Recognition of a DUF424 domain-containing protein by an antibody Fv

The site on this DUF424 domain-containing protein poses a mixed chemical problem. Its strands set histidines and side-chain amides among aliphatic and aromatic groups, while its helices and loops add charges. A binder must cover the nonpolar surface without leaving buried polar groups unpaired.

Target sequence: MSEVYLRTSKHGRDTLVAVCDAELLGQTLKGGRVPFKVSEEFYKGIPGNIEEAIEAMHHATICNLVGKRIVEAAIDKKLVHSKAVIYFGDTPHAQIVKL

Starting Fv: VH: QITLKESGPTLVKPTQTLTLTCTFSGFSLDGGDVGMSWIRQPPGKALEWLASIYWNDGKANNPSLKSRLTVTKDTSKNQVVLTMTNMDPVDTATYYCARLLYLGGGYKLFDIWGQGTLVTVSS VL: DIQMTQSPSSLSTSVGDRVTITCRASQDIFDALAWYQQKPGKAPKLLIYAADNLESGVASRFSGSGSGTDFTFTISSLQPEDVATYFCQQTLVYPFTFGQGTKLEIK

Structure prediction before any mutation:
């Protein structure tokens, strides 16, 4: 089945790619500064795999990632610096802005 | 207790370069969830975001001001510096520094502001 | 760029009245909207983030709602200390942009 949900959208001059590990969609994550809802409005795109998500990230100006699977893959591909990762409990989250 | 304070000249002449310093305390620019920003407000007008800087020297400038803006930081002094070239009377405004807070999920907002410094540009 | 348009530009009403201010984004910003209060001669103060979340220490008479492009800020019962200008800000993308403000007065 799908590994992630992948959403691409344009906002102003930016191309936003939002990716969440598939099992996180709709959950509220705790343990950060505030509760973090993995909202369908933001993250529910098409179902996909990690390779499709990584490819989309290369063409985005903003990448917004939540979940162990996608964040670890992005670190492995050197798209995310580990110091940019914030945590909600054990769940990693990262945003990359290419400027 | 978190504090931010702007300092620099209050009067500059057209074409001169403005340099403003924001001195902050009570937090560190050492993680992915905080940054510092410069925002201005001309008298009686809307706020305009100018620039932001993050822990890793990642920067964003308002494209409407093109290359007039430079933002730098000195974490050993807890300072962020804005440089704005070729000042014009239309740049007369109150200049604020503000903490940029990232909450996750794409939310970036200004939770703590300095009291601001009025910069007047006139000949 | 994403433009933010507030309505009304000014509002005069009585202590105890319900106040409603609207903010419209030129593009979908999900719930990435903040509301600020600015009193004369002072810096803005954050009241509401993510459209409907009240900042710590802010009075419960303030609230927000909306998503997508249409957002509403409400004061349930206006108090004298609420005289200020109120701004919305989209928090999704650079450049961050603000509404032009709504000046609130007591008649």
């Amino acid at each position: 089945m799908s590994e992630v949900y992948l959403r691409t959208s344009k906002h102003g001059r930016d191309t936003l790619v939002a990716v969440c590990d598939a099992e996180l969609l709709g959950q509220t994550l705790k343990g950060g500064r505030v509760p973090f809802k993995v909202s369908e409005e933001f993250y529910k795109g098409i179902p996909g795999n990690i390779e499709e998500a990584i490819e989309a990230m290369h063409h985005a100006t903003i990448c917004n990632l939540v979940g162990k699977r996608i964040v670890e893959a992005a670190i492995d591909k050197k798209l995310v610096h580990s110091k940019a990762v914030i945590y909600f409990g054990d769940t990693p989250h990262a945003q990359i802005v290419k400027l | 207790q978190i504090t931010l304070k702007e300092s620099g000249p209050t009067l500059v002449k057209p074409t001169q370069t403005l340099t403003l310093t924001c001195t902050f305390s009570g937090f560190s620019l050492d993680g992915g969830d905080v940054g510092m920003s410069w925002i201005r407000q001309p008298p009686g007008k809307a706020l305009e975001w100018l620039a932001s800087i993050y822990w890793n020297d990642g920067k964003a400038n308002n494209p409407s001001l093109k290359s007039r803006l430079t933002v730098t930081k000195d974490t050993s002094k807890n300072q962020v510096v804005l440089t704005m070239t070729n000042m014009d009377p239309v740049d007369t405004a109150t200049y604020y520094c503000a903490r940029l807070l990232y909450l996750g999920g794409g939310y970036k907002l200004f939770d703590i502001w300095g009291q601001g410094t009025l910069v007047t540009v006139s000949s | 760029d994403i433009q933010m348009t507030q309505s009304p530009s000014s509002l005069s009403t009585s202590v105890g009245d319900r106040v409603t201010i609207t903010c419209r984004a030129s593009q979908d910003i999900f719930d990435a909207l903040a509301w600020y209060q600015q009193k004369p001669g002072k810096a803005p103060k954050l009241l509401i983030y993510a459209a409907d979340n009240l900042e710590s220490g802010v009075a419960s008479r303030f609230s927000g709602s909306g998503s997508g492009t249409d957002f509403t800020f409400t004061i349930s019962s206006l108090q004298p200390e609420d005289v200020a200008t109120y701004f919305c800000q989209q928090t999704l993308v650079y450049p961050f942009t603000f509404g032009q403000g709504t000046k609130l007065e007591i008649k």

All structures and effects on binding are computed predictions, plausible perhaps, but never measured. Binder positions carry H: or L: for the heavy or light chain and are numbered sequentially, not by an antibody convention. Target residues have no prefix.

In the starting model, H:Y102 of CDR-H3 lies against I86, H93 and Q95, H:D33 pairs with R33, and L:F30 of CDR-L1 covers R7, H11, E41 and F42. Each step mutates the parent, the best design so far.

1. The mutations are M to V at position H:36 and K to T at position H:59. The variant is predicted to bind more tightly than the starting design and becomes the parent. Before and after, H:36 has no stable target contact and H:59 only grazes L99. Elsewhere, H:G32 gains a backbone-to-backbone hydrogen bond with K83 and H:L103 settles against R33, while L:Y94 leaves L99. The benefit may be indirect, and neither mutation can be credited alone.

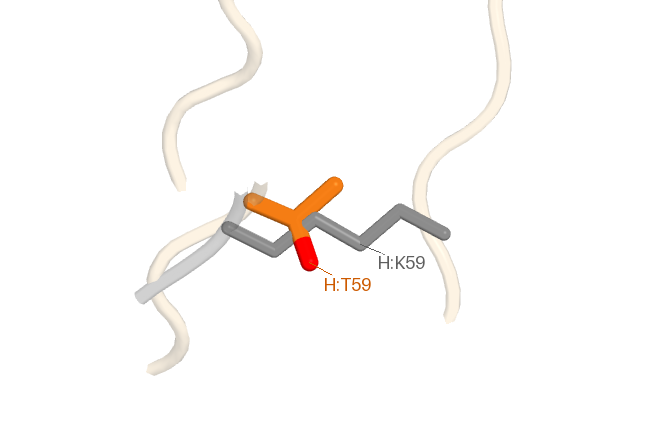
K to T at position H:59, old side chain gray and new orange; target residues, blue in close-ups, are too distant to appear here. Each close-up shows one of several predicted models, with close polar atoms joined by dashes; a bond that most other predictions lack is treated as absent in the text.

2. This step combines D to N at position H:33, W to F at H:55, L to I at H:103 and G to Q at H:105. The modeled complex suggests looser binding, so the parent stays. Neutral H:N33 loses the salt bridge to R33, the smaller H:F55 no longer reaches A84, and H:I103 only brushes R33 and V34. H:Q105 gains contacts with F36 and the K37 backbone, and L:E55 pairs with R33, but these apparently fail to compensate.

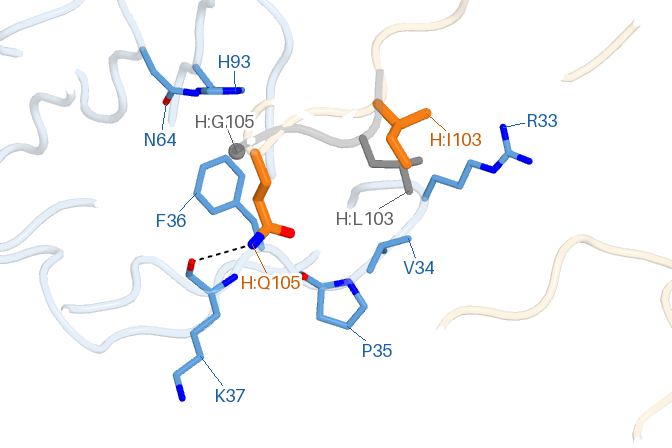
G to Q at position H:105 and L to I at H:103, with target R33, V34, F36, K37 and H93.

3. The mutations are G to R at position H:32, W to F at H:55, G to E at H:104 and Y to F at L:94. Predicted affinity falls steeply, and the set is dropped. The variant cannot be placed reliably, so its contacts are unknown. In the parent, H:G104 lies close to F36, I86, F88 and H93. A carboxylate may suit that largely nonpolar space poorly, though any of the mutations could contribute.

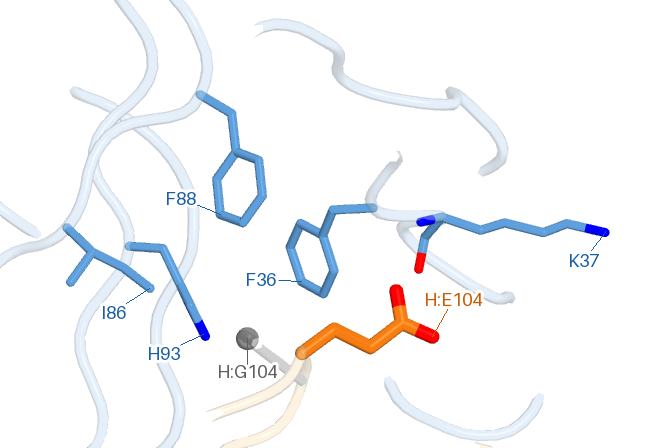
G to E at position H:104, superposed on the parent's pose, with target F36, K37, I86, F88 and H93.

4. This variant carries D to S at position H:33, Y to H at H:102, and Y to N at both L:49 and L:94. Its computed association is strongly disfavored relative to the parent, which is kept. Serine gives up the R33 salt bridge. Histidine retains Q95 but loses the tyrosine's contact with I86 and its hydrogen bond to H93. The asparagines no longer cover V34 and V97. Removing charge pairing and aromatic surface together probably explains the size of the loss.

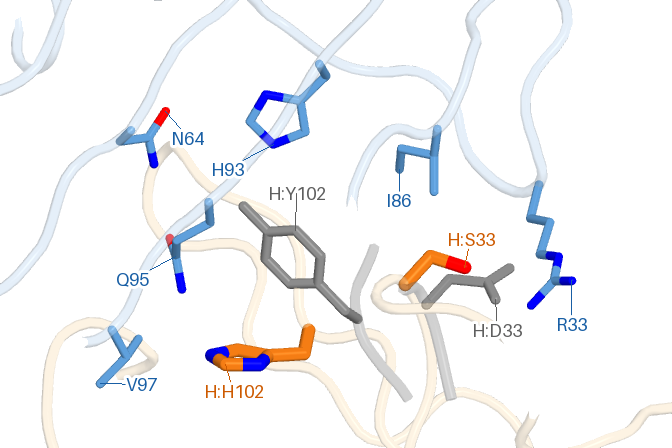
Y to H at position H:102 and D to S at H:33, with target R33, I86, H93 and Q95.

5. The mutations are V to M at position H:36, L to V at H:103, G to F at H:105 and L to A at H:109. The variant is predicted to bind less tightly than the parent and is set aside. The shorter H:V103 loses R33 and scarcely reaches V34. H:F105 meets F36 but lacks the glycine's backbone hydrogen bonds to N64 and H93, possibly a poor exchange. Neither H:36 nor H:109 has a stable target contact in either design.

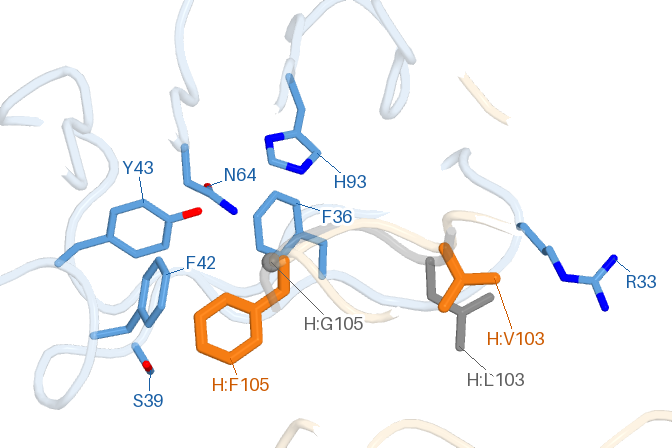
G to F at position H:105 and L to V at H:103, with target R33, F36, F42, N64 and H93.

6. This step combines N to D at position H:56, K to Y at H:108, Q to T at L:27 and T to S at L:91. The model suggests tighter binding, and all four are carried forward. Where lysine only skims Q95 and V97, H:Y108 hydrogen-bonds to Q95, whose amide is a natural partner for a hydroxyl. L:T27 keeps H11 but loses a hydrogen bond to the G12 backbone, while H:56 and L:91 make no lasting contact. Elsewhere, L:V93 gains D14 and H:G105 loses its bond to N64. The tyrosine is a plausible contributor, but its effect is not isolated.

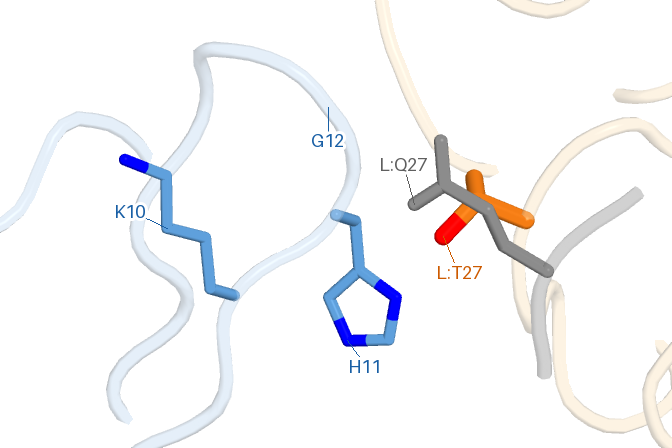
Q to T at position L:27, with target K10, H11 and G12.

7. The sole mutation is L to P at position H:103. Predicted affinity rises, and the variant becomes the parent. Proline rests against R33 and V34 just as leucine does, so the contacts do not explain the gain. Its ring restricts backbone rotation and may hold CDR-H3 in a shape that fits the site.

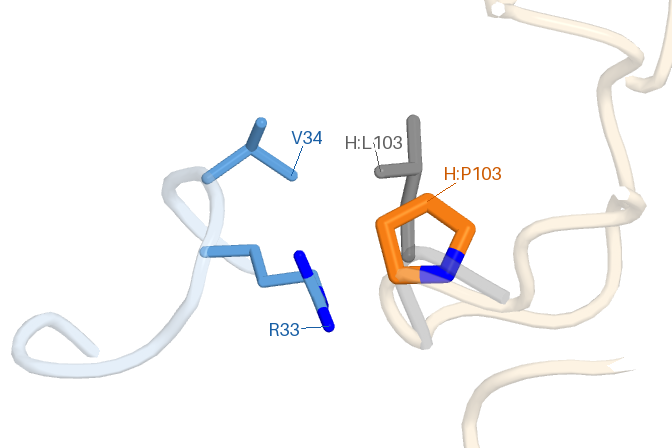
L to P at position H:103, with target R33 and V34.

8. This variant carries Y to L at position H:102 and D to T at L:28. Its modeled association is strongly disfavored, and the parent stands. The parent's tyrosine hydrogen-bonds to N64 and H93 while lying against I86, H93 and Q95. A leucine side chain cannot make those bonds and only grazes I86 and Q95. L:T28 also loses the backbone hydrogen bond to H11. The tyrosine looks like the larger loss, although the pair is not separated.

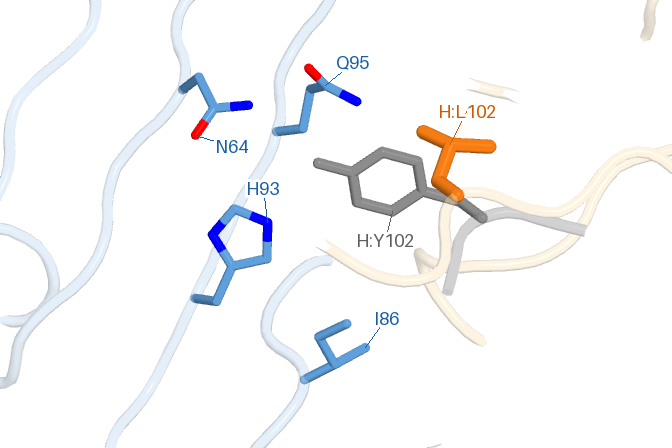
Y to L at position H:102, with target N64, I86, H93 and Q95.

9. The mutations are W to Q at position H:55, Y to Q at H:102, Y to L at L:49 and V to N at L:93. The variant is predicted to bind far less tightly than the parent and is discarded. No reliable arrangement of the complex emerges. The mutations remove the rings that meet H81, K83, V34 and the patch around H93, along with the valine against D14 and I62, presumably sacrificing too much fitted surface.

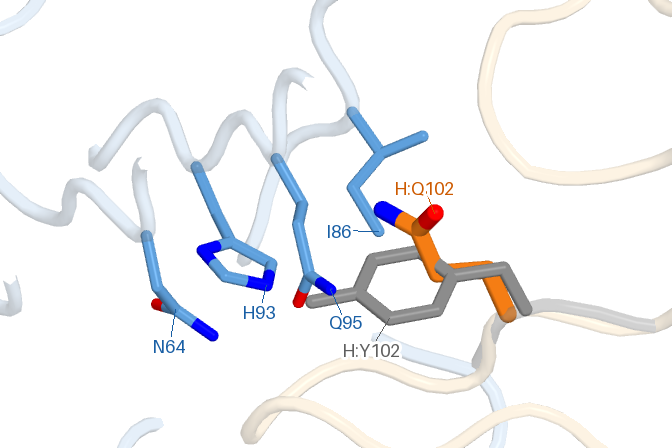
Y to Q at position H:102, with target N64, I86, H93 and Q95.

10. The sole mutation is G to L at position H:106. The modeled complex suggests much looser binding, so glycine stays. Glycine lightly touches F42, N64 and Q95, whereas leucine presses against F42, and H:G105 regains its bond to N64. These added contacts do not account for the loss. The loop may need glycine's backbone freedom, or there may be too little room for a large side chain.

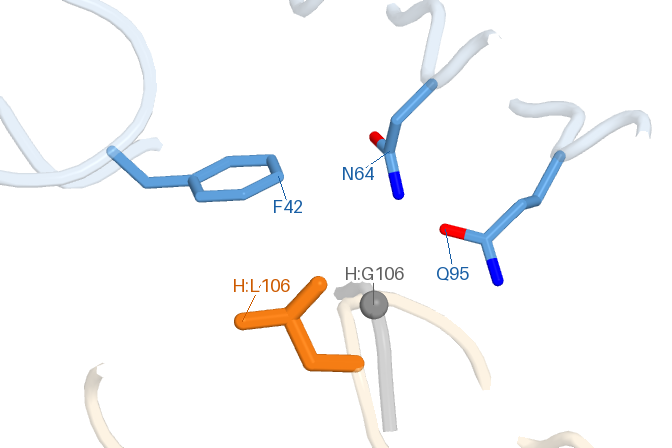
G to L at position H:106, with target F42, N64 and Q95.

11. This step changes L to F at position L:92. Predicted affinity is essentially level, and the parent is retained. The ring keeps the contact with H11 and extends to L16, but L:D28 loses its backbone hydrogen bond to H11. The gain and loss may cancel.

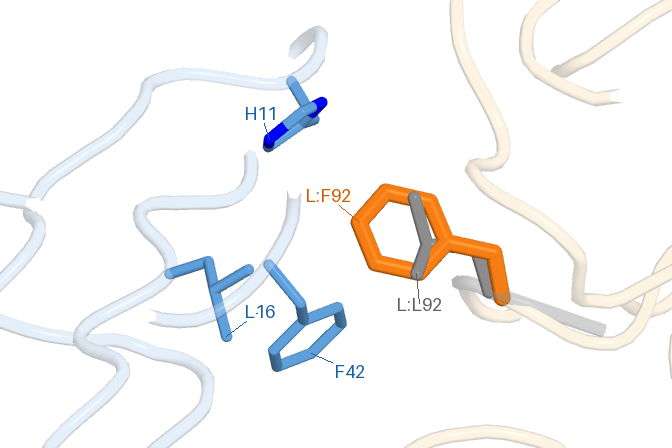
L to F at position L:92, with target H11, L16 and F42.

12. This variant carries W to Y at position H:55. Its computed association is on par with that of the parent, which stays. Tryptophan covers H81 and K83, whereas tyrosine keeps only K83. A smaller aromatic side chain seems adequate here, and the H81 contact dispensable.

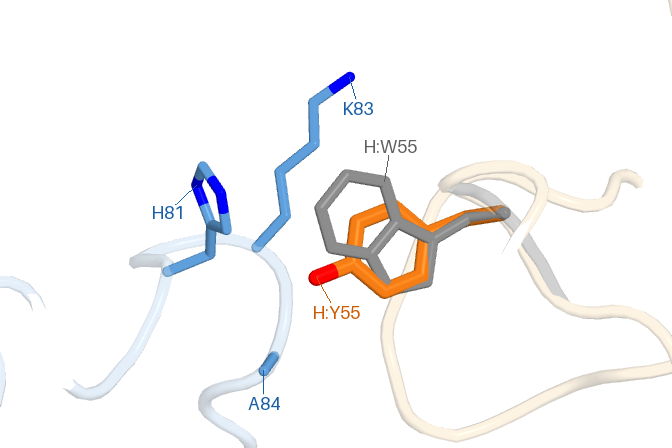
W to Y at position H:55, with target H81, K83 and A84.

13. The mutations are L to W at position H:101 and F to S at L:30. The variant is expected to bind far less tightly than the parent and is dropped. Serine abandons the surface that phenylalanine covers on H11, E41 and F42. H:W101 leans on R33, which leucine only brushes, and R33 trades its contacts with H:D33 and H:P103 for a salt bridge to H:D111. Either the uncovered patch or the rearrangement could be costly.

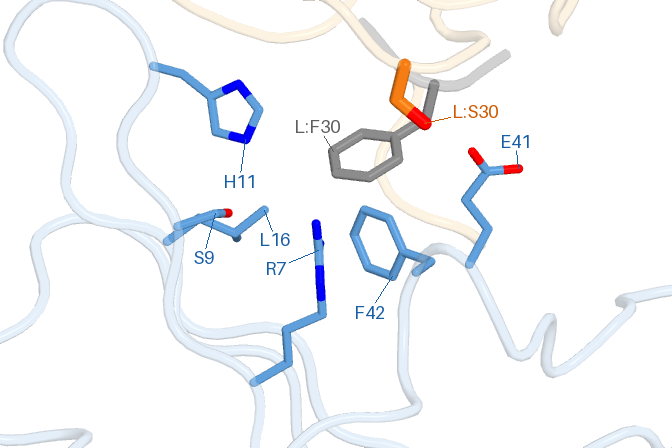
F to S at position L:30, with target R7, H11, E41 and F42.

14. The sole mutation is T to K at position H:59, restoring the starting residue. The model suggests little change in binding, and threonine is kept. Both side chains merely graze L99. This hints that H:V36 matters more to the gain in step 1, although the background now differs.

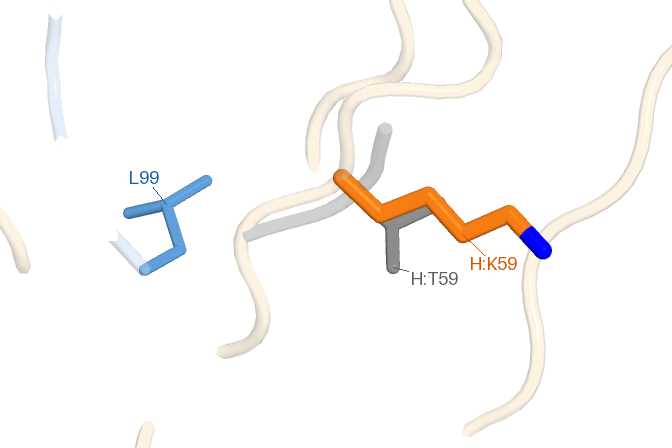
T to K at position H:59, with target L99.

15. This step combines T to R at position H:59, G to L at H:104, D to S at L:28 and Y to V at L:49. Predicted affinity drops sharply, and the parent remains. H:L104 lies against R33, which again switches from H:D33 to H:D111, while H:Y102 loses I86. L:S28 lacks the backbone bond to H11, L:V49 scarcely reaches V34, and H:R59 stays peripheral. As in step 3, replacing H:G104 may distort the loop, but neither step isolates it.

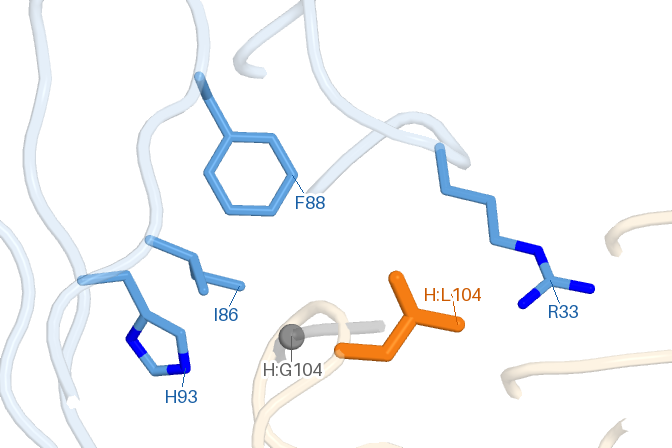
G to L at position H:104, with target R33, I86, F88 and H93.

16. This variant carries G to P at position H:32 and F to I at L:30. Its modeled association roughly matches the parent's, and neither mutation is adopted. Proline, lacking an amide hydrogen, exchanges the backbone bond with K83 for nonpolar contact with A84 and I86. Isoleucine still covers H11, E41 and F42, suggesting that hydrophobic bulk can serve here without aromaticity.

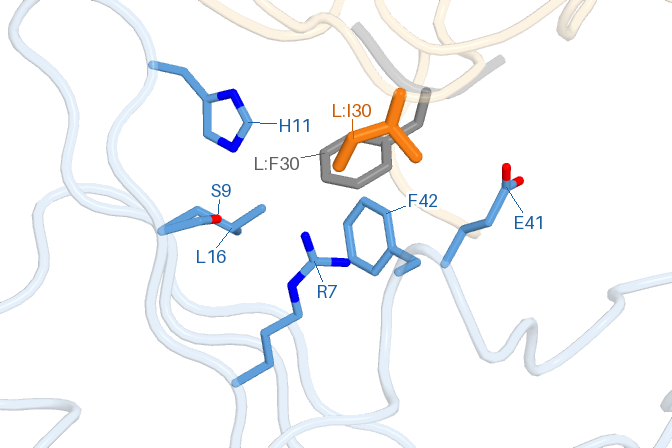
F to I at position L:30, with target R7, H11, E41 and F42.

17. The mutations are W to L at position H:55 and G to Q at H:106. The variant is predicted to bind far less tightly than the parent and is set aside. Leucine loses H81 and K83. Glutamine reaches F42, while H:Y102 loses its packing against Q95. Polar and nonpolar replacements of H:G106 thus both accompany large losses, consistent with a constraint of size or backbone shape, though H:L55 may share the cost here.

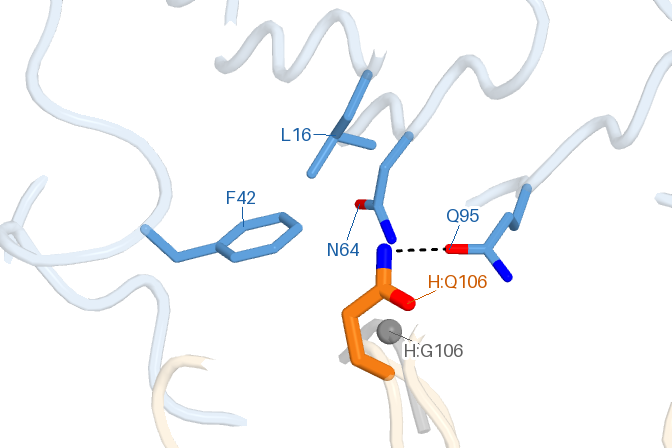
G to Q at position H:106, with target L16, F42, N64 and Q95.

The best design overall comes from step 7. It carries H:V36, H:D56, H:T59, H:P103, H:Y108, L:T27 and L:S91, has a confidently modeled interface, and is predicted to bind far more tightly than the starting Fv.

Final Fv: VH: QITLKESGPTLVKPTQTLTLTCTFSGFSLDGGDVGVSWIRQPPGKALEWLASIYWDDGTANNPSLKSRLTVTKDTSKNQVVLTMTNMDPVDTATYYCARLLYPGGGYYLFDIWGQGTLVTVSS VL: DIQMTQSPSSLSTSVGDRVTITCRASTDIFDALAWYQQKPGKAPKLLIYAADNLESGVASRFSGSGSGTDFTFTISSLQPEDVATYFCQQSLVYPFTFGQGTKLEIK

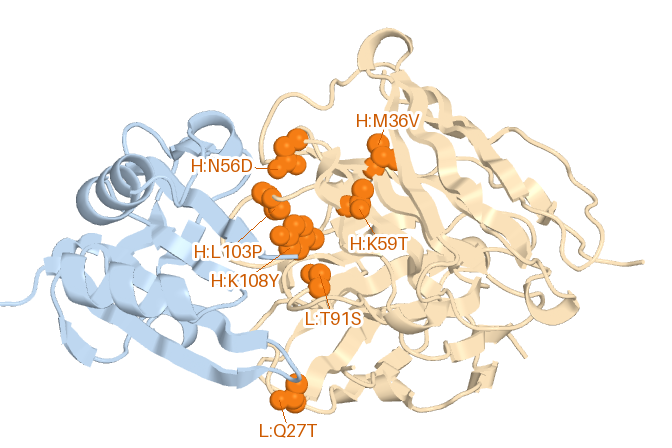
The whole final complex, target pale blue and binder pale orange, with side chains that differ from the start as orange spheres.

The predictions favor an interface built around CDR-H3. Tyrosine at H:102 answers the site's mixed chemistry, covering I86, H93 and Q95 while hydrogen-bonding to N64 and H93. Proline at H:103, against R33 and V34, is the only gain shown by a single mutation, and tyrosine at H:108 offers Q95 a polar partner. Glycine is favored from H:104 to H:106, most clearly at H:106.

Around this loop, the favored designs keep an acid at H:33 for R33, an aromatic ring at H:55 for K83, hydrophobic bulk at L:30 for the H11 and F42 patch, and tyrosines at L:49 and L:94 over V34 and V97, though most of this evidence comes from combined mutations. The predictions argue against trading these rings for small polar groups, drawing R33 away from H:D33, or replacing the CDR-H3 glycines with large side chains, even ones that make new contacts.